The target is an HTH dtxR-type domain-containing protein from Thermotogae: MGISESLEDYLKSVYQIQIEKDFARVKDVVEILGVKTSSVISALKKLSENGLVDYEKYRYIRLTQAGLMQASLLFEKHNSLKTFLEEVLYIESRKAGELAHGLEHHLNQELLTKMEAVTRFFAEDPELLKKLQTYVDDYEKESQVTLDRQESGKVYRVEAVRGDPELKRRLLSMGVLPGTEIFLEAIAPLGDPIEIKVRGYRLSLRKKEARAVVVESI

The starting binder is a nanobody, numbered sequentially along its chain: QGQLVESGGGLVQPGGSLRLSCADAGDIFAFVVMAWYRQAPGKERELVARIFPVGRIFYADFVKGRFTISRDNAKSTLYLQMNSLKPEDTAMYYCARPTDVLDRGPENAYWGQGTRVTVSA

The two are predicted to dock like this:
């Protein structure tokens, strides 16, 4: 594709205004995007140079046929991505929209077609979709980064402590709580116990206890 | 922007069929998303079907294969073929050009006047 992500956002803004009220003015684009008038004018000149808009200073703005087609394809890509993220991957609507916006600029026709096919496949079989989503949930749980699976010699930050309330209380009393940095000092030859350093103290955790500690690398 | 004019509504027996049409007087029909919505008495307006310029189609769950949306870009006309009609399909049906391209708020659209569909024994 021949224009930047930023220019594509301007193209989409003109498209939206045009389908609402037939033509756009610079002030309409400023209002929608919340950017300076000079930025809008610069973008419109670039879009005009690419044959995507008909722009005349102090007059209205309309997309060319090429501009209309390109903007409509961007809208279709956005909607297809958002639908897949929401319906198949059950991502919350606002977050799905944000992700779709970030991804739409890189989506080609082949991937778009395949994603639409997958989305339609599951839309036609709600029971199979439920099975997929349960599988994804289970996979995500098994993919969580937990302390028992980490290498010694590195620092980690505790993201969360999971498990039953009694296990949580014991880890808290040992100084293992969200936001705390821990150094994984050593792992015994049999993988248990795991020696850590927390706030200047050395602690030994059983593998079961370390499995309850969700961490991120620093 | 063009006026959207629906036609084809009427009274039909359960199990019957109707074909709705929507003429778009505007010059960008081939490049915009088009949709059918319906509003039953005392209920909120709801999406029936949506069709994108390059042919992607979405149907509401209640359609269950009974309705088919299509478009004729040469005639600037949107269609909804409704088969196996049920009493609960009784509603005012609206042609629309959805405008929420930037995904920035509640769905907005440019609306037609509507055509009434009544399904009764």
């Amino acid at each position: 594709m021949g224009i930047s992500e930023s220019l594509e956002d301007y193209l989409k803004s003109v498209y939206q205004i045009q389908i609402e009220k037939d033509f756009a003015r610079v002030k309409d684009v400023v209002e929608i995007l919340g950017v300076k008038t000079s930025s809008v004018i610069s973008a419109l000149k670039k879009l005009s140079e690419n044959g995507l808009v008909d722009y005349e200073k102090y007059r209205y703005i309309r997309l060319t046929q090429a501009g209309l087609m390109q903007a409509s394809l961007l809208f279709e890509k956005h909607n297809s991505l958002k639908t897949f993220l929401e319906e198949v991957l059950y991502i919350e609507s606002r977050k799905a929209g944000e992700l779709a916006h970030g991804l739409e600029h890189h989506l080609n026709q082949e991937l778009l077609t395949k994603m639409e096919a997958v989305t339609r496949f599951f839309a036609e079989d709600p029971e199979l979709l439920k099975k997929l989503q349960t599988y994804v949930d289970d996979y995500e749980k098994e993919s969580q980064v937990t302390l028992d699976r980490q290498e010694s010699g590195k620092v980690y930050r505790v993201e969360a402590v999971r498990g039953d309330p009694e296990l949580k209380r014991r880890l808290l009393s040992m100084g293992v709580l969200p936001g705390t940095e821990i150094f994984l000092e050593a792992i015994a030859p049999l993988g248990d116990p795991i020696e850590i350093k927390v706030r200047g103290y050395r602690l030994s955790l059983r593998k079961k206890e370390a499995r309850a500690v969700v961490v991120e690398s620093i | 922007q063009g006026q959207l004019v629906e036609s084809g509504g009427g009274l039909v027996q359960p199990g019957g069929s109707l074909r709705l049409s929507c003429a778009d007087a505007g010059d960008i029909f081939a490049f915009v998303v088009m949709a059918w919505y319906r509003q039953a008495p005392g209920k909120e307006r709801e999406l029936v079907a949506r069709i994108f310029p390059v042919g992607r189609i979405f149907y509401a769950d209640f359609v269950k294969g009974r309705f088919t949306i299509s478009r004729d870009n040469a005639k600037s006309t949107l269609y909804l073929q409704m088969n196996s009609l049920k009493p609960e399909d009784t509603a005012m049906y609206y042609c629309a050009r959805p405008t929420d391209v930037l995904d920035r708020g509640p769905e907005n659209a440019y609306w037609g006047q509507g055509t009434r569909v009544t399904v009764s024994a």

Every structure and binding effect described here is predicted by computation, not measured.

## Step 1: I28T/V101S

The starting design is the first baseline. Its I28, in CDR1, rests against target I19 and L68. Its V101, in CDR3, touches target Y15, Q16 and F75 and makes a backbone hydrogen bond to Q16.

In the I28T/V101S variant, the predicted interaction with the target is greatly weakened, so the baseline stays. No reliable binding pose emerges. Both replacements put small polar groups where hydrocarbon met a largely nonpolar surface, which may explain the loss, though their effects cannot be separated.

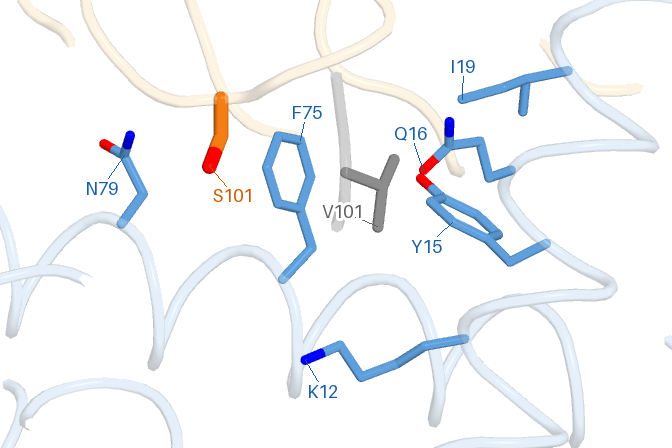
V101S overlaid on the earlier pose, with the old side chain gray, the new one orange and target residues, including Y15, Q16 and F75, blue. Here and below, any dashes link polar atoms that lie close in one sampled model; a bond that most other predictions lack is treated as absent in the text.

## Step 2: D27K/F31W

In CDR1, D27 forms a salt bridge with target R62 but also lies near the like-charged target D22. Binder F31 sits against target Q65, L68 and M69, with its backbone hydrogen-bonded to Y15.

Introduced into the baseline, D27K/F31W produces a large loss in predicted binding and is dropped. The variant cannot be placed on the target with confidence. Lysine may repel target R62, and tryptophan may be too bulky for the phenylalanine's place.

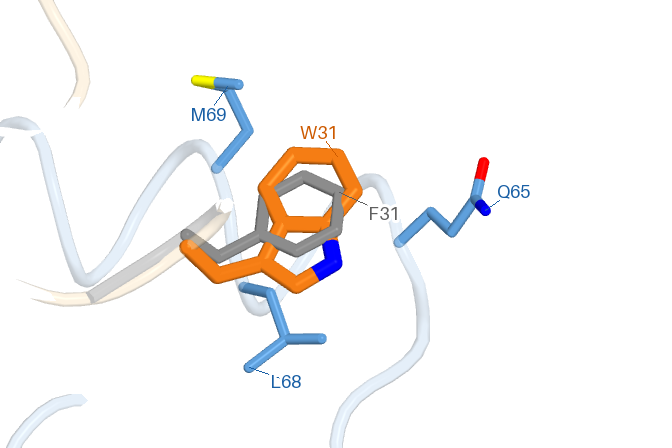
F31W overlaid on the earlier pose, beside target Q65, L68 and M69.

## Step 3: R56Y/L102M

R56, in CDR2, touches target E76 and S80, hydrogen-bonds to N79 and forms a salt bridge with E116. L102, in CDR3, contacts target K12 and Q16, with a backbone hydrogen bond to the latter.

Predicted binding after R56Y/L102M is much stronger, and this variant becomes the baseline. Y56 still lies against target E76, S80 and E116, without the arginine's polar bonds. M102 instead meets target F75 and H78 and makes a backbone hydrogen bond to H78. The gain could come from the broad tyrosine ring, a better seated CDR3, or both.

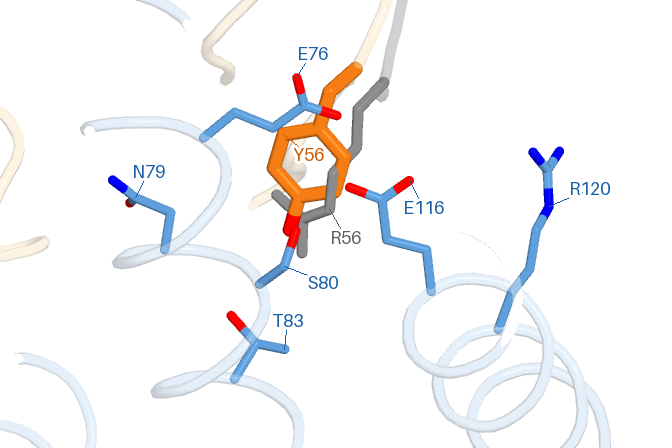
R56Y among target E76, N79, S80 and E116.

## Step 4: F31I/V32I

Binder F31 still contacts target Q65, L68 and M69, but its backbone now bonds to S72. Its neighbour V32 touches target Y15 and I19.

The F31I/V32I variant is expected to bind far less strongly and is set aside. It has no dependable pose. Both positions remain hydrophobic, so shape is the likelier problem: a branched isoleucine, for example, may not cover a helix surface as a flat ring does.

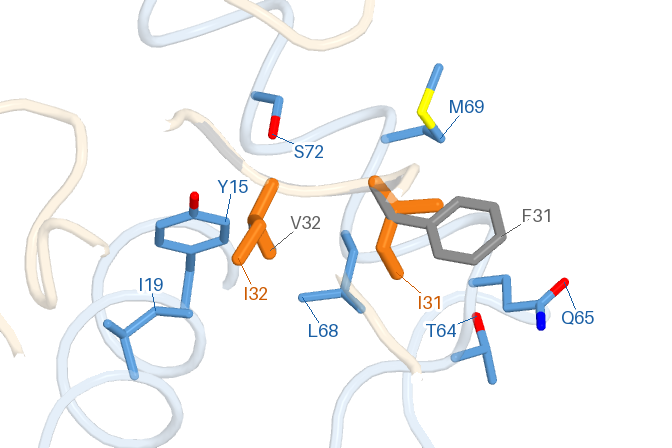
F31I/V32I overlaid on the earlier pose, near target Y15, I19, Q65, L68 and M69.

## Step 5: F31Y

This replacement adds a hydroxyl to the binder ring that lies against target Q65, L68 and M69.

For predicted binding to the target, F31Y is harmful in this baseline, which is kept. Y31 has the same ring contacts, but its backbone hydrogen bond moves from target S72 to Y15. Binder I28 loses target L68 and binder V32 loses target Y15, although new contacts form outside CDR1. The hydroxyl finds no target partner here and may unsettle the loop.

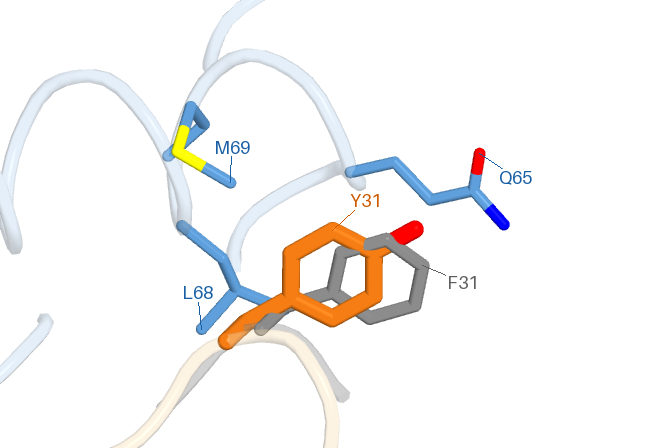
F31Y beside target Q65, L68 and M69.

## Step 6: D27E/P53L

In the baseline, D27 only grazes target R62, while P53 in CDR2 fits against target M69 and S72.

In the D27E/P53L variant, the modelled interaction is greatly weakened, and neither replacement is kept. E27 forms a salt bridge with target R62, but L53 touches target S72 and E76, leaving M69, and the binder shifts. Leucine may not suit the space held by the compact, rigid proline. A new salt bridge does not guarantee a better interface.

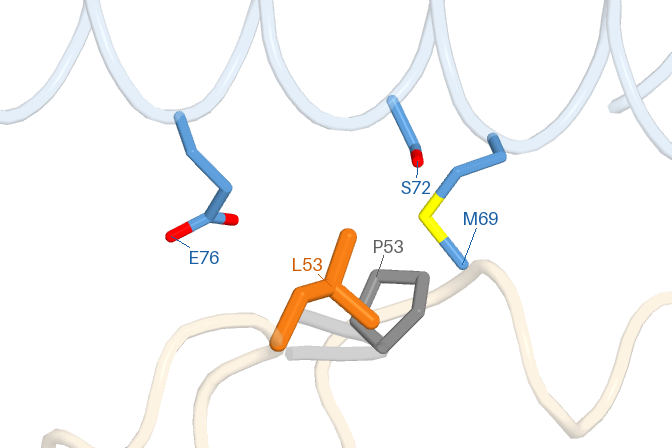
P53L beside target M69, S72 and E76.

## Step 7: I28Y/F31I

Binder I28 and F31 both lean on target L68, and F31 also covers target Q65 and M69.

Introduced into the baseline, I28Y/F31I produces a large computed loss in binding and is discarded. No trustworthy pose results. CDR1 keeps an aromatic and an aliphatic residue at these positions, but in reverse order, suggesting that where each shape sits matters.

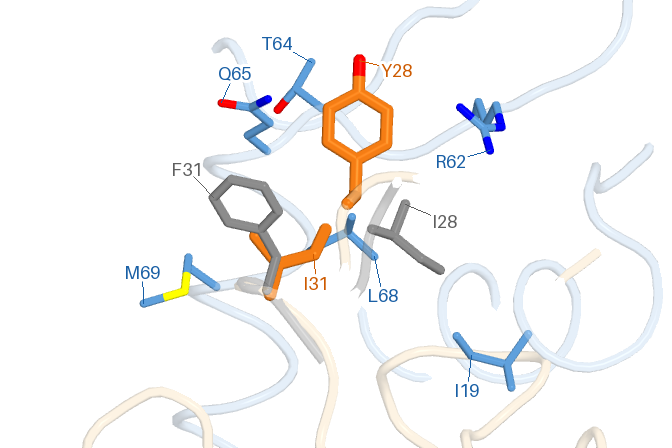
I28Y/F31I overlaid on the earlier pose, near target I19, Q65, L68 and M69.

## Step 8: M102Y/D103E

In CDR3, M102 contacts target F75 and H78 and bonds to H78 through its backbone. Binder D103 just reaches target K82.

Predicted binding after M102Y/D103E is much weaker, so the baseline stands. Y102 touches the same residues but loses the backbone bond, E103 has no lasting contact, and the binder moves on the target. Enlarging these neighbouring side chains may keep the loop from settling.

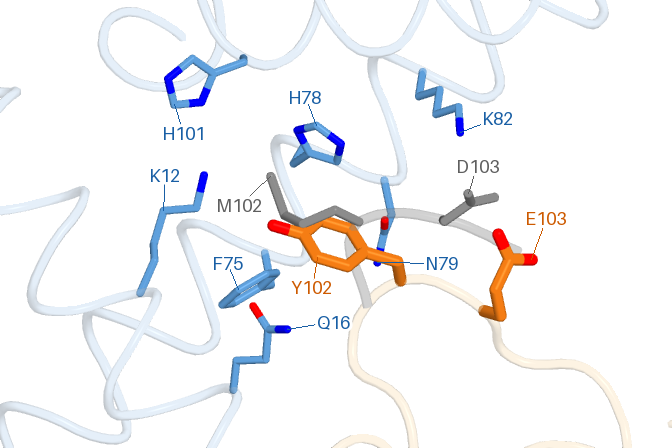
M102Y/D103E near target F75, H78 and K82.

## Step 9: V33M/R104H

The backbone of V33, in CDR1, hydrogen-bonds to target Y15. R104, in CDR3, hydrogen-bonds to target T83 and forms salt bridges with E86 and E87.

The V33M/R104H variant is predicted to bind less strongly and is not kept. The pose changes, leaving M33 without a stable contact and H104 merely brushing target N79. Histidine is shorter than arginine and mostly neutral, so it probably serves the acidic patch poorly, though the longer methionine may also contribute.

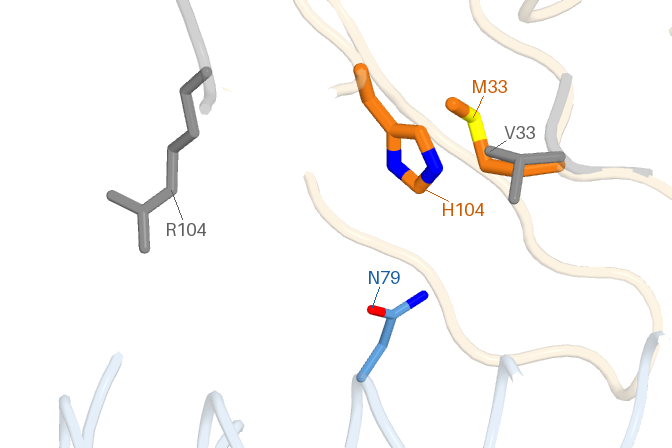
V33M/R104H with target N79, the old binder overlaid on the new pose.

## Step 10: R104D

This time binder R104 changes alone, reversing the charge that faces target T83, E86 and E87.

For modelled binding, R104D is very harmful, and the arginine stays. D104 makes no sustained contact with the target, and some CDR1 contacts are lost too. A short acid cannot replace the salt bridges and is probably repelled by the glutamates, which argues for a positive side chain here.

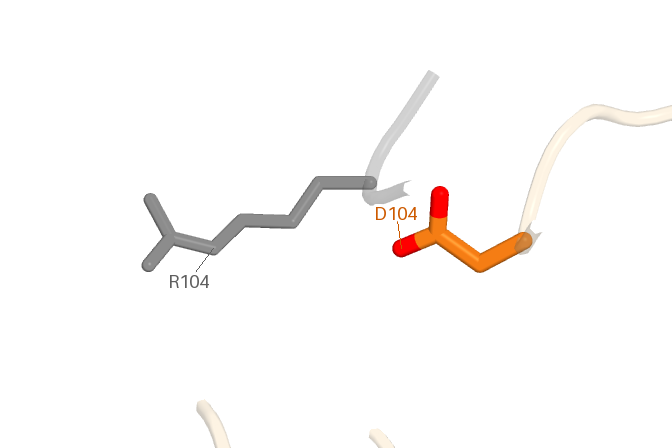
R104D, with the old binder overlaid on the new pose and no target residue near enough to draw.

## Step 11: V32I/M102S

Binder V32 touches target Y15 and I19. Binder M102 lies against target F75 and H78, with its backbone bonded to H78.

In the V32I/M102S variant, the predicted interaction is strengthened, giving a new baseline. I32 keeps the valine's partners, while S102 only skims target H78. Binder V33 gains contact with target S72 and F75, and binder R50 with F75, although CDR3 gives up some backbone hydrogen bonds. Isoleucine may fill its nonpolar site better, or serine may let neighbouring residues settle. Since I32 is acceptable here, F31I looks the likelier cause of the loss in step 4.

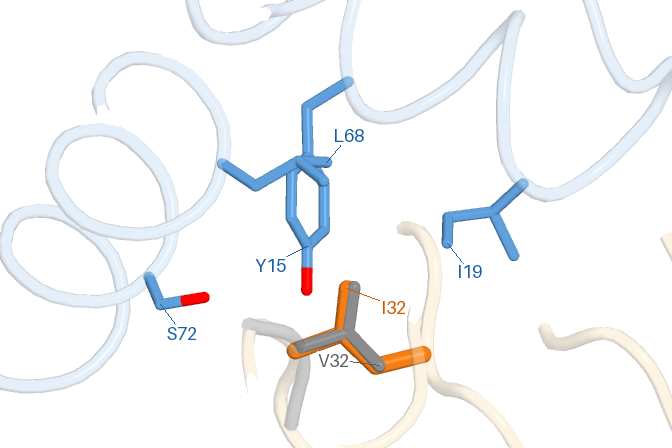
V32I among target Y15, I19, L68 and S72.

## Step 12: D103Q

In the new baseline, D103 forms a salt bridge with target K82. Glutamine is also polar, but longer and uncharged.

Introduced into the baseline, D103Q produces a large loss in predicted binding and is rejected. With no reliable pose, its contacts are unknown. Losing the negative charge opposite the lysine is a plausible cause, and the acidic E103 in step 8 hints that length matters too.

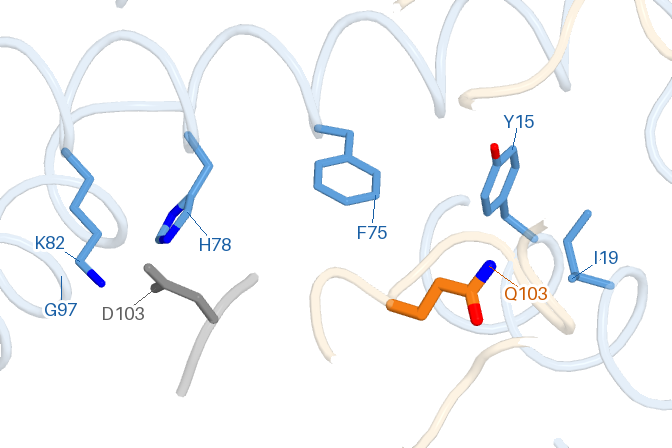
D103Q overlaid on the earlier pose, near target F75, H78 and K82.

## Step 13: I28Y/P98E

Binder I28 contacts target L68, and P98 in CDR3 rests on target F75.

Computed binding after I28Y/P98E is much weaker, leaving the baseline unchanged. The variant's placement is uncertain. Glutamate may loosen the loop while putting a charge beside a nonpolar ring, and tyrosine may crowd position 28. As in step 7, I28Y is not tested alone.

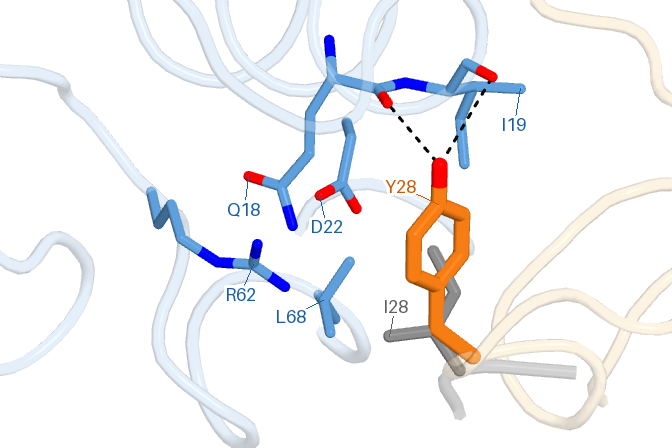
I28Y near target Q18, I19, R62 and L68.

## Step 14: D100E

D100, in CDR3, makes only glancing contact with target F75. Glutamate keeps its charge and adds a methylene group.

The D100E variant is expected to bind far less strongly and is dropped. E100 touches the target just as lightly, so its own contacts do not explain the result. The effect may be indirect, as binder I32 loses target I19, and binder V33 and R50 lose hydrogen bonds to target Y15 and N79, respectively.

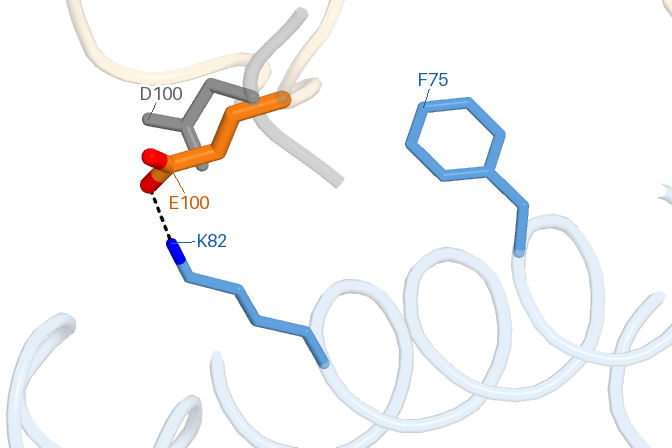
D100E near target F75 and K82, the old binder overlaid on the new pose.

## Step 15: V33L/P53M

Binder V33 sits against target S72 and F75, with a backbone hydrogen bond to Y15. Binder P53 meets target M69 and S72.

For predicted binding, V33L/P53M is very harmful, and the baseline holds. No convincing pose is found. Both replacements add bulk around target S72, so crowding is a reasonable inference, consistent with the larger residues tried in steps 6 and 9.

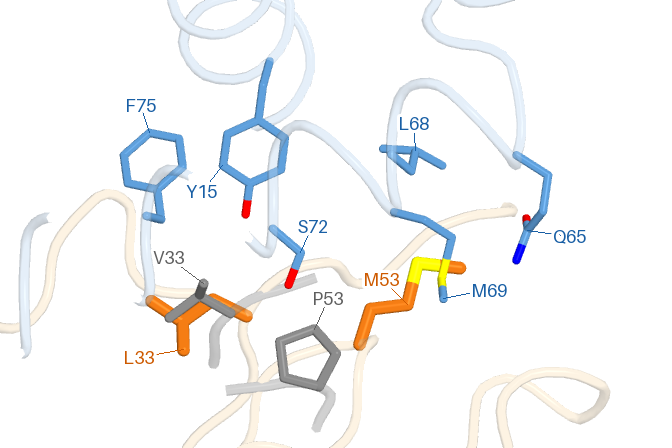
V33L/P53M near target Y15, M69, S72 and F75.

## Step 16: F31Y

Binder F31 contacts target Q65, L68 and M69, with its backbone bonded to S72. The replacement from step 5 is now made alongside I32 and S102.

In this F31Y variant, the modelled interaction is strengthened, and it becomes the baseline. Y31 retains those contacts, including the backbone bond, and adds a hydrogen bond to target Q65. The replacements from step 11 probably position the ring so that its hydroxyl finds a partner. The same replacement can thus have opposite effects in different backgrounds.

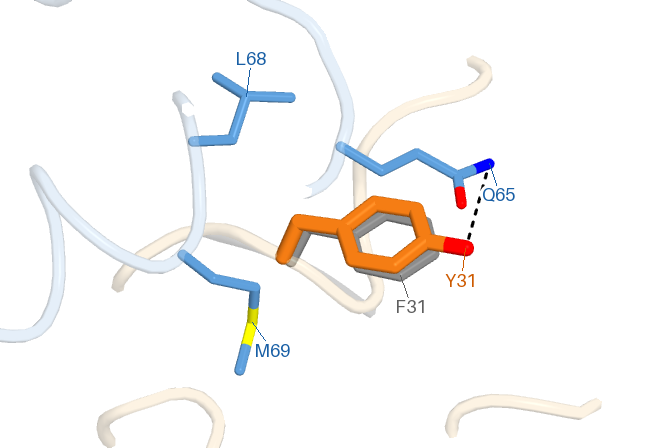
F31Y against target Q65, L68 and M69.

## Step 17: D27P/D100Y

Binder D27 forms a salt bridge with target R62, and binder D100 now lies against target F75.

Introduced into the baseline, D27P/D100Y produces a loss in predicted binding and is not carried forward. P27 has no persistent contact, while Y100 stays on target F75, joined by binder R50 and P98. The lost salt bridge or a constrained CDR1 may outweigh those additions, and position 100 may also tolerate larger residues poorly.

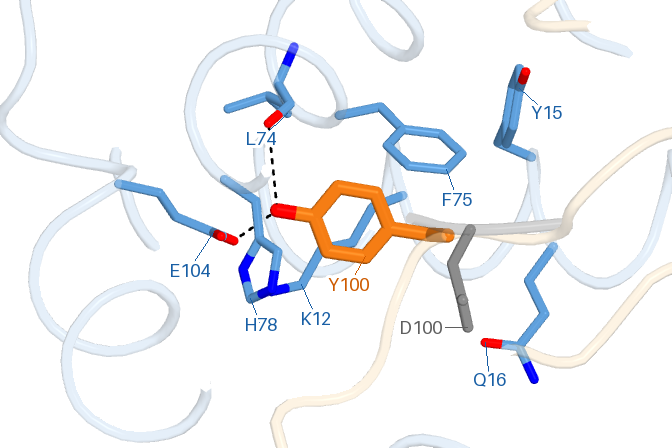
D100Y near target Y15, Q16, F75 and H78.

## The resulting design

The best design is that of step 16, which carries F31Y/V32I/R56Y/L102S. It is predicted to bind much more strongly than the start, with a confidently modelled interface.

Its sequence is: QGQLVESGGGLVQPGGSLRLSCADAGDIFAYIVMAWYRQAPGKERELVARIFPVGYIFYADFVKGRFTISRDNAKSTLYLQMNSLKPEDTAMYYCARPTDVSDRGPENAYWGQGTRVTVSA

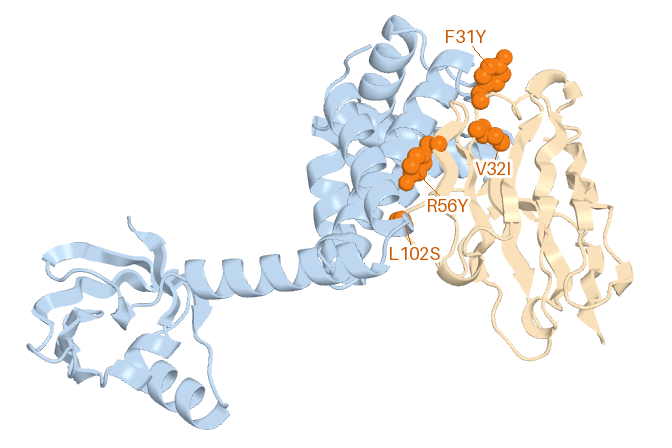
The final complex, with the target pale blue, the binder pale orange and side chains that differ from the start as orange spheres.

## What this target wants

The predictions favor a closely fitted, mostly nonpolar centre. In CDR1, this means isoleucine at 28 against target L68, isoleucine at 32 against target Y15 and I19, and an aromatic ring at 31 across target Q65, L68 and M69. Tyrosine is preferred there when it can bond to Q65. Compact binder residues V33 and P53 suit the surface around target S72, while binder F52 and Y56 cover the region around target E76 and N79. Position 102 can be small, although the replacements at 32, 56 and 102 are only assessed in pairs.

Around that centre, the predictions favor complementary charges: binder D27 opposite target R62, binder D103 opposite target K82, and binder R104 opposite target E86 and E87. Single replacements support the last two most directly.

They disfavor removing or reversing those charges and lengthening binder D100. On the less direct evidence of paired replacements, they also disfavor extra bulk at 28, 33 or 53, isoleucine or tryptophan at 31, and small polar residues at 28 and 101.